# Reshaping a nanobody against a bacterial DUF3842 family protein

## The starting design

The target is a bacterial protein of the DUF3842 family, possibly a single domain of it, and the binder is a 126-residue nanobody. All structures and binding effects described here are computed predictions, not laboratory measurements.

Target: MALFYIFDTFSPGSDFYLRIAVVDGQGGGIGRHITIKLREELDPEVEILALGTNAAATVAMLKAGANEGATGERAIIYNAPRVDAITGSVAIILADAMLGEVTPAVAAAIAASPARKFLLPINKAGVEIIGVTPEPLPHLIDALARRLKTFCEGGCRRDV

Starting nanobody: QVQLVESGGGLVQAGGSLRLSCAVSGRTDSIQTVGWFRQAPGKEREFVAGIRWISGRSYVADSAKGRFTISRDNAKNSVYLQMDSLKPEDTALYYCAASRSARSSKIKDPDAWDYWGQGTQVTVSS

Structure prediction before any mutation:
Amino acid sequence: MALFYIFDTFSPGSDFYLRIAVVDGQGGGIGRHITIKLREELDPEVEILALGTNAAATVAMLKAGANEGATGERAIIYNAPRVDAITGSVAIILADAMLGEVTPAVAAAIAASPARKFLLPINKAGVEIIGVTPEPLPHLIDALARRLKTFCEGGCRRDV
Amino acid sequence: QVQLVESGGGLVQAGGSLRLSCAVSGRTDSIQTVGWFRQAPGKEREFVAGIRWISGRSYVADSAKGRFTISRDNAKNSVYLQMDSLKPEDTALYYCAASRSARSSKIKDPDAWDYWGQGTQVTVSS
């Protein structure tokens, strides 16, 4: 029988580390895939905050490699202005999306946040984003990760 | 270009307080971090505090922890260093600096900062 030790020296991210929120609801599938890809592509210093509308979504993203997680409307509203970037489906800024799990207050808090938003054009809310070419989800997540990597590495190059 | 203009320096007695301001202007969309360095005569520039431009997450160097607080006013594109319980050892020329880099591991290295203000003098008398 395996004994779990949770005395891992939690290195709570420095108060200064760049922080990206991944927001999801329902089963957390999109958020899980985003989190896996970001953990693969981004500097380990970058903190990933899992924000689920429900516990299943939060846990899915935590298991995928998020550093911390919080669940529920109040948690999302509290954290939205306290991160550097927010990512997820475009549904996370659409009131009553995800069968009502994205409450109007959650959508408003994310949309109004000063954080940069990197959103996938995948939704069931009847929203069409003009100028966007349909792509398979893995391709969209790859593109998302590249954009977030550029965002995170902005001025760290003095090069070109 | 990004321009940084410091203000708020001056002479203060030990135990007193000062608030430094840094007005940030120009192409701020590329800025990730704003911070404060200080330089006492004959010494190298020393990191004091930094703040993420967007999120407001901050870090204060150990020598100033508990006494100094860094904050940002989004409406005014300004960054503040509140300095309390000042000591004569805090006497220095204080510089506002900005960086395009997201890396926290280089926060204390002056060469990792892209833009600098002119500095504002803080003098703490015994």

Residues are numbered sequentially along each chain, without an antibody numbering scheme.

The nanobody gathers Thr33, Arg52, Tyr59 and Ile107 around Phe16, a loop residue of the target. In CDR1, Gln32 hydrogen-bonds to the backbone of target Phe151. In CDR2, Ile54 and Ser55 meet target Asp84, while Arg57 bonds to the backbone beside Phe16. In CDR3, Ala102 rests on target Cys152, Arg103 forms a salt bridge with Asp43, and Ser104 lies against Tyr17.

Each round makes one or more swaps in the parent, the best design so far.

## Round 1: S58T and R100N

Predicted binding after S58T and R100N is about the same. In CDR2, threonine only grazes target Asp15 and Phe16, as serine does. In CDR3, Asn100 turns a glancing contact with target Gly154 into packing and a backbone hydrogen bond, without evident benefit. The parent stays.

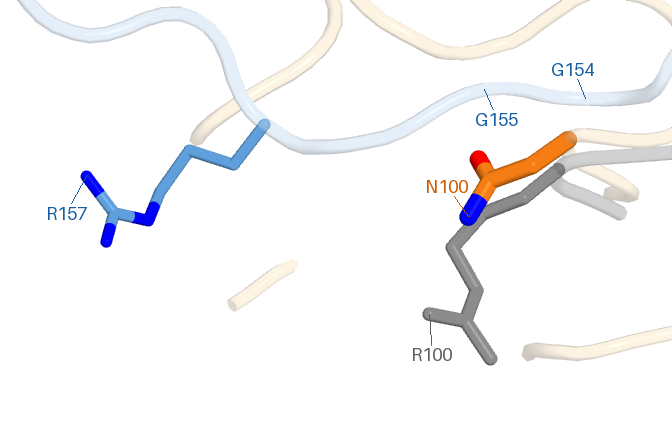
R100N beside Gly154, Gly155 and Arg157, with the old side chain gray, the new one orange and target residues blue. The close-ups each come from a single predicted structure, whose polar contacts are dashed; the discussion ignores those that don't recur across predictions.

## Round 2: T33M, S55N, R57D and A102M

Swapped into the parent, T33M, S55N, R57D and A102M sharply impair predicted binding. No reliable pose emerges, and the swaps are dropped. R57D is one suspect: it replaces an arginine that bonds to the target's backbone and pairs with Glu47 with a short acid near Asp15. The other swaps disturb contacts with Phe16, Asp84 and Cys152, so the cause remains open.

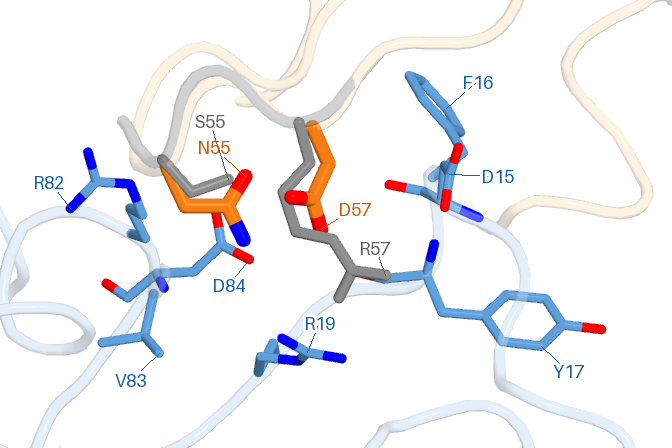
R57D and S55N laid onto the parent's pose, near target Asp15, Tyr17, Arg19 and Asp84.

## Round 3: A102I

Against the target, A102I makes for a better predicted binder. Alanine packs on target Cys152, yet isoleucine finds no consistent contact. Elsewhere, binder Gln32 and Arg52 gain packing on Leu18, while Ile54 leaves Asp84. The branched side chain may help indirectly by shaping CDR3, but its own contacts do not explain the gain. A102I is carried forward.

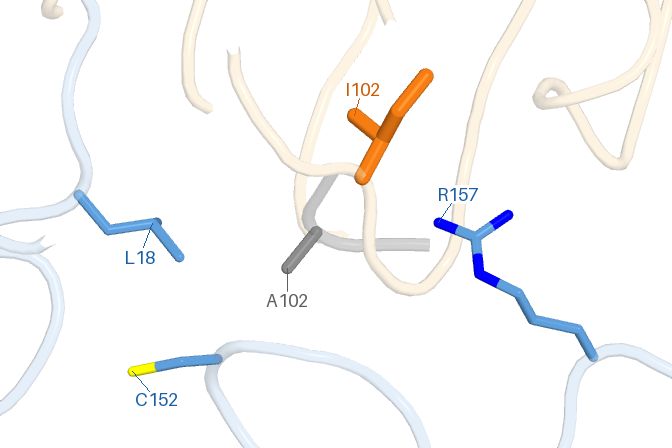
A102I with target Leu18, Cys152 and Arg157.

## Round 4: I54L

Predicted binding improves after I54L. In this parent, Ile54 of CDR2 packs on target Pro114, whereas leucine reaches Asp84, Arg116 and Phe151. Leucine is the same size but branches farther from the backbone, which probably suits the phenyl ring and the nonpolar stem of the arginine. The swap is kept.

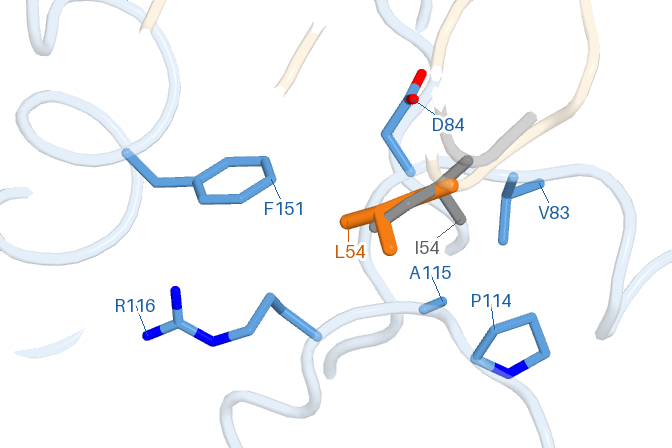
I54L among target Asp84, Pro114, Arg116 and Phe151.

## Round 5: I107S and W113D

Together, I107S and W113D are predicted to weaken binding severely, leaving the pose uncertain. Ile107 in CDR3 covers target Phe16, which a small polar serine would do poorly. Trp113 only brushes target Arg157 but may support the binder's own loop. Either loss could matter, and both swaps are discarded.

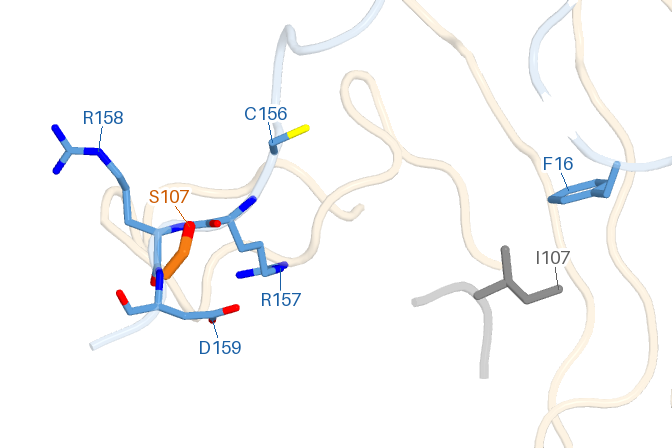
I107S laid onto the parent's pose, with target Phe16 and Arg157.

## Round 6: Q32P, S101M, R103L and S105K

The combination of Q32P, S101M, R103L and S105K makes for a far worse predicted binder. With no dependable pose, only the parent's contacts offer clues. Gln32 and Ser101 hydrogen-bond to the target backbone at Phe151 and Cys152, and Arg103 pairs with Asp43. Their replacements all lack hydrogen-bond donors in the side chain, which may contribute. Nothing is kept.

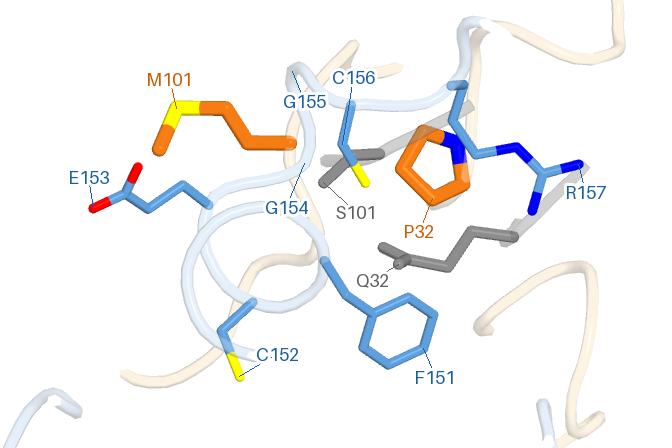
S101M and Q32P near the target stretch from Phe151 to Arg157.

## Round 7: Q32F, R100S, S104G and S105G

Predicted binding after Q32F, R100S, S104G and S105G falls steeply, and no convincing pose appears. Phenylalanine cannot supply Gln32's side-chain bond to target Phe151. Glycine removes Ser104's packing on Tyr17, and adjacent glycines may loosen CDR3. These effects cannot be separated, and the parent stands.

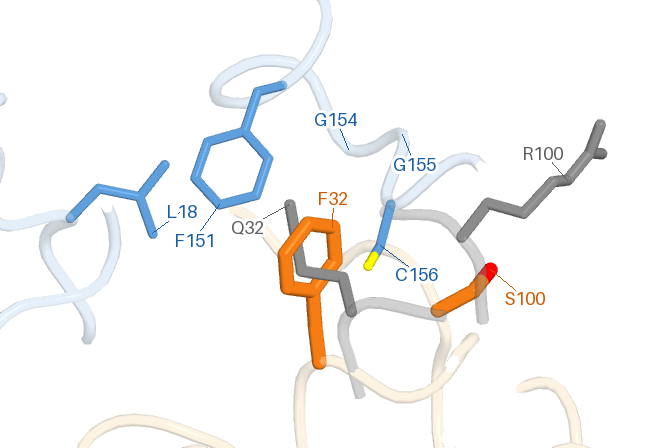
Q32F and R100S with target Leu18, Phe151, Gly154 and Gly155.

## Round 8: R103V

Swapped into the parent alone, R103V greatly impairs predicted binding, and the pose becomes unreliable. Arginine reaches from CDR3 to the carboxylate of target Asp43. Valine is short and nonpolar, so it probably leaves this acidic patch without a partner. The swap is rejected.

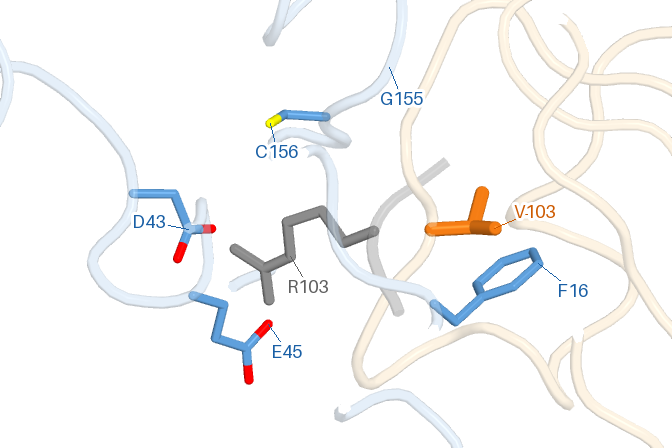
R103V near target Asp43 and Glu45.

## Round 9: R52L

R52L makes for a much poorer predicted binder, with no trustworthy pose. Arg52 in CDR2 packs on target Phe16 and Leu18 while hydrogen-bonding to the Phe16 backbone. Leucine offers a nonpolar surface but lacks the reach and the polar tip, which this site appears to need. Arginine stays.

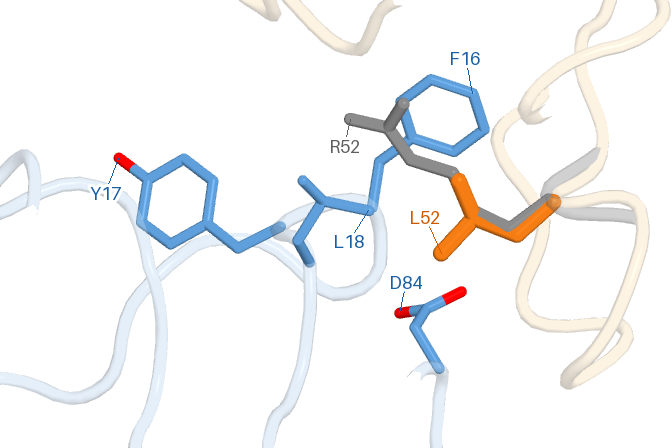
R52L laid onto the parent's pose, beside target Phe16, Tyr17, Leu18 and Asp84.

## Round 10: Q32F and W113G

Predicted binding after Q32F and W113G is greatly reduced, and the pose is unresolved. Gln32's bond to target Phe151 is again at stake, as is any support Trp113 gives CDR3. Neither position has been changed alone, so neither can take the blame. Both swaps are dropped.

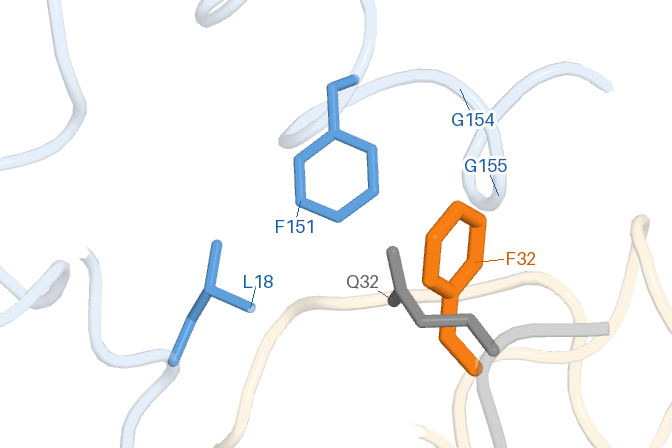
Q32F near target Leu18 and Phe151.

## Round 11: S58N, S101G, R103Y and S105G

Swapped into the parent, S58N, S101G, R103Y and S105G boost predicted binding. In place of arginine's salt bridge, Tyr103 packs across target Leu18, Asp43, Glu45, Val46, Cys152 and Glu153, and hydrogen-bonds to Glu153. Gly101 gives up serine's bond to Cys152, while positions 58 and 105 remain marginal. Binder Arg52 gains packing on Asp84, and Leu54 trades Asp84 for Ala115.

A ring with a polar tip plausibly suits this partly nonpolar, partly acidic surface, though tyrosine's share of the gain is not isolated. All four swaps are carried forward.

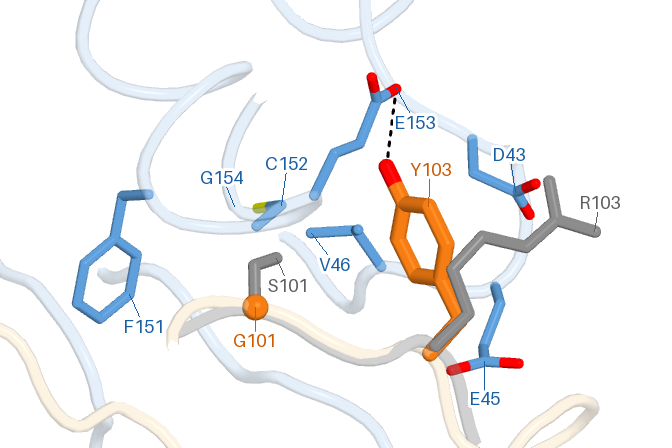
R103Y and S101G, with the old binder laid onto the new pose, near target Asp43, Glu45, Cys152 and Glu153.

## Round 12: G50A, R52I, L54R and S104K

Together, G50A, R52I, L54R and S104K make for a far weaker predicted binder, without a credible pose. R52I removes the same arginine as round 9 and could suffice. L54R also brings positive charge toward target Arg116, and lysine may crowd Ser104's site beside Pro12, Phe16 and Tyr17. The parent is retained.

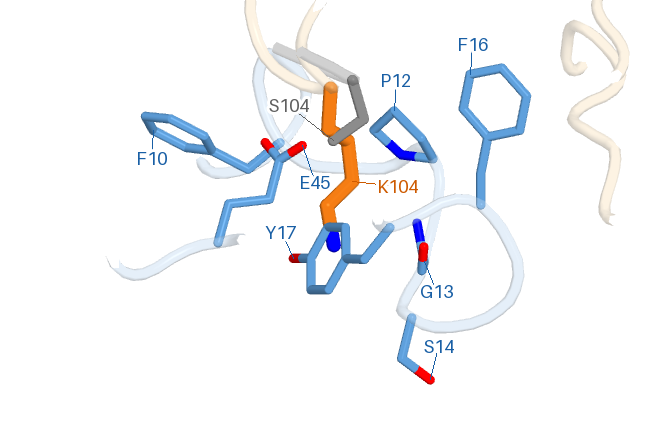
S104K laid onto the parent's pose, near target Pro12, Phe16, Tyr17 and Glu45.

## Round 13: D29N and R57K

Predicted binding after D29N and R57K drops sharply, and no firm pose is found. Asp29 in CDR1 bonds to target Arg116 through its backbone, which asparagine could preserve, although the negative charge is lost. Lysine keeps Arg57's charge but may be unable to span the backbone of Ser14, Asp15 and Tyr17 as a broad guanidinium group does. Neither swap is tested alone or kept.

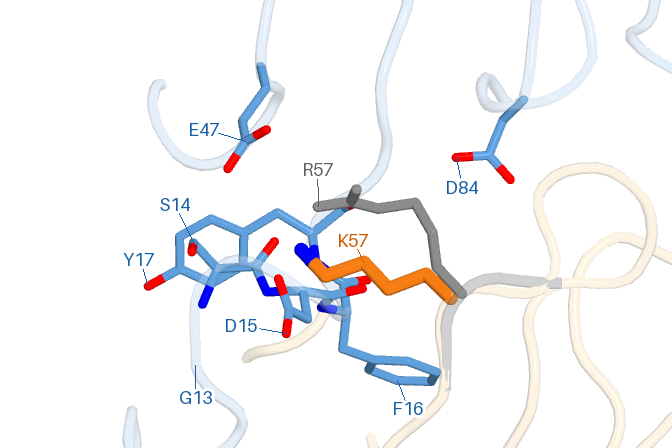
R57K laid onto the parent's pose, near target Ser14, Asp15, Tyr17 and Glu47.

## Round 14: L54F

Swapped into the parent, L54F leaves predicted binding essentially unchanged. Phenylalanine keeps leucine's packing on target Ala115, Arg116 and Phe151 and adds Asp84, while binder Arg57 loses its packing on Arg19. The site seems to accept a ring without rewarding it, so leucine stays.

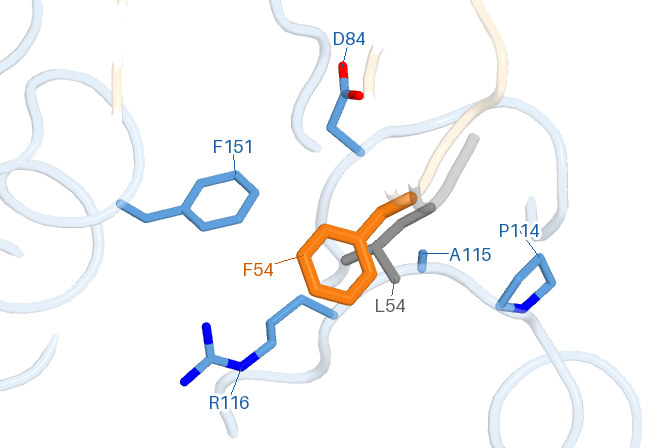
L54F among target Asp84, Ala115, Arg116 and Phe151.

## Round 15: Y103H

Y103H makes for a comparable predicted binder. Histidine hydrogen-bonds to target Asp43 and packs on Glu45, a much smaller footprint than tyrosine's. Broad packing therefore seems dispensable here. What arginine, tyrosine and histidine share, and valine lacks, is a polar group that reaches an acidic residue. Tyrosine remains.

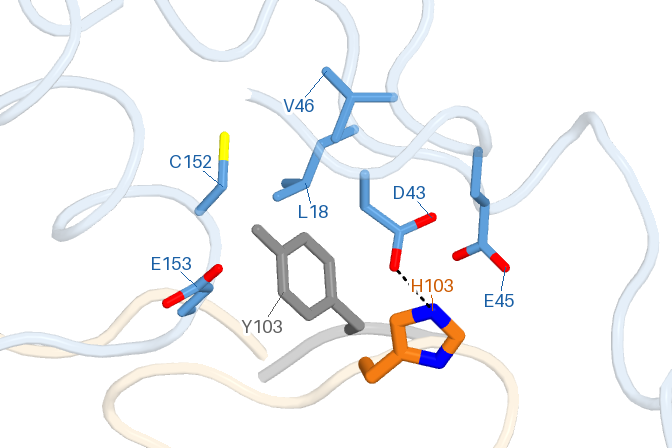
Y103H near target Asp43, Glu45 and Glu153.

## Round 16: S104Y and G105A

Predicted binding improves after S104Y and G105A. Tyr104 keeps the packing on target Phe16 and Tyr17 and the backbone bond to Glu45, but gives up serine's side-chain bond and its contact with Pro12. Ala105 adds a backbone bond to Glu45, and binder Arg57 gains a salt bridge with Asp84. Aromatic packing and a stiffer CDR3 may both contribute, and both swaps are kept.

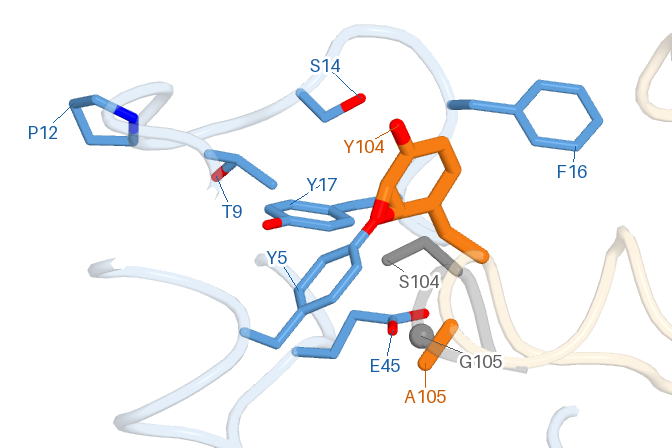
S104Y and G105A near target Pro12, Phe16, Tyr17 and Glu45.

## The final design

Round 16 yields the best design, with a confidently modelled interface and far better predicted binding than the start. It carries I54L, S58N, S101G, A102I, R103Y, S104Y and S105A.

Final nanobody: QVQLVESGGGLVQAGGSLRLSCAVSGRTDSIQTVGWFRQAPGKEREFVAGIRWLSGRNYVADSAKGRFTISRDNAKNSVYLQMDSLKPEDTALYYCAASRGIYYAKIKDPDAWDYWGQGTQVTVSS

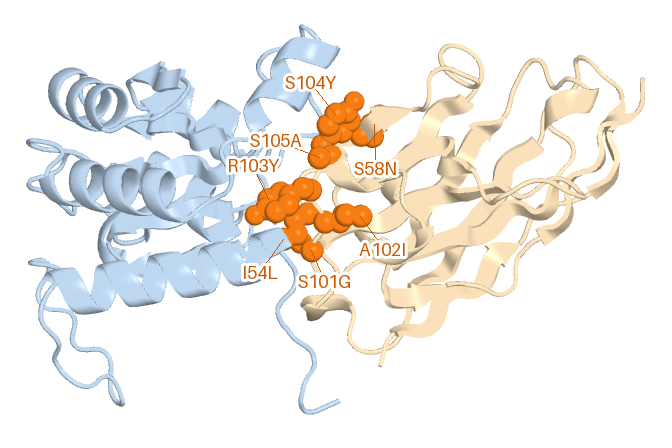
The final complex, with the target pale blue, the binder pale orange and side chains that differ from the start as orange spheres.

## What this target wants

The predictions favor enclosing target Phe16 with binder Thr33, Arg52, Tyr59, Tyr104 and Ile107, and anchoring the target's exposed backbone with Gln32, Arg52 and Arg57. The clearest case is Arg52, which combines packing with hydrogen bonding.

Position 54 favors leucine or phenylalanine against target Arg116 and Phe151, with neighboring Ser55 bonding to Asp84. In CDR3, the models prefer isoleucine to alanine at 102, and a polar ring such as tyrosine or histidine at 103, facing target Asp43, Glu45 and Glu153. Tyr104 with Ala105 suits the surface by Tyr17 and Glu45, while position 58 appears tolerant.

The predictions argue against purely nonpolar side chains at 52 and 103. They also suggest caution in replacing Gln32, Arg57, Ile107 or Trp113, although that evidence comes only from combined swaps.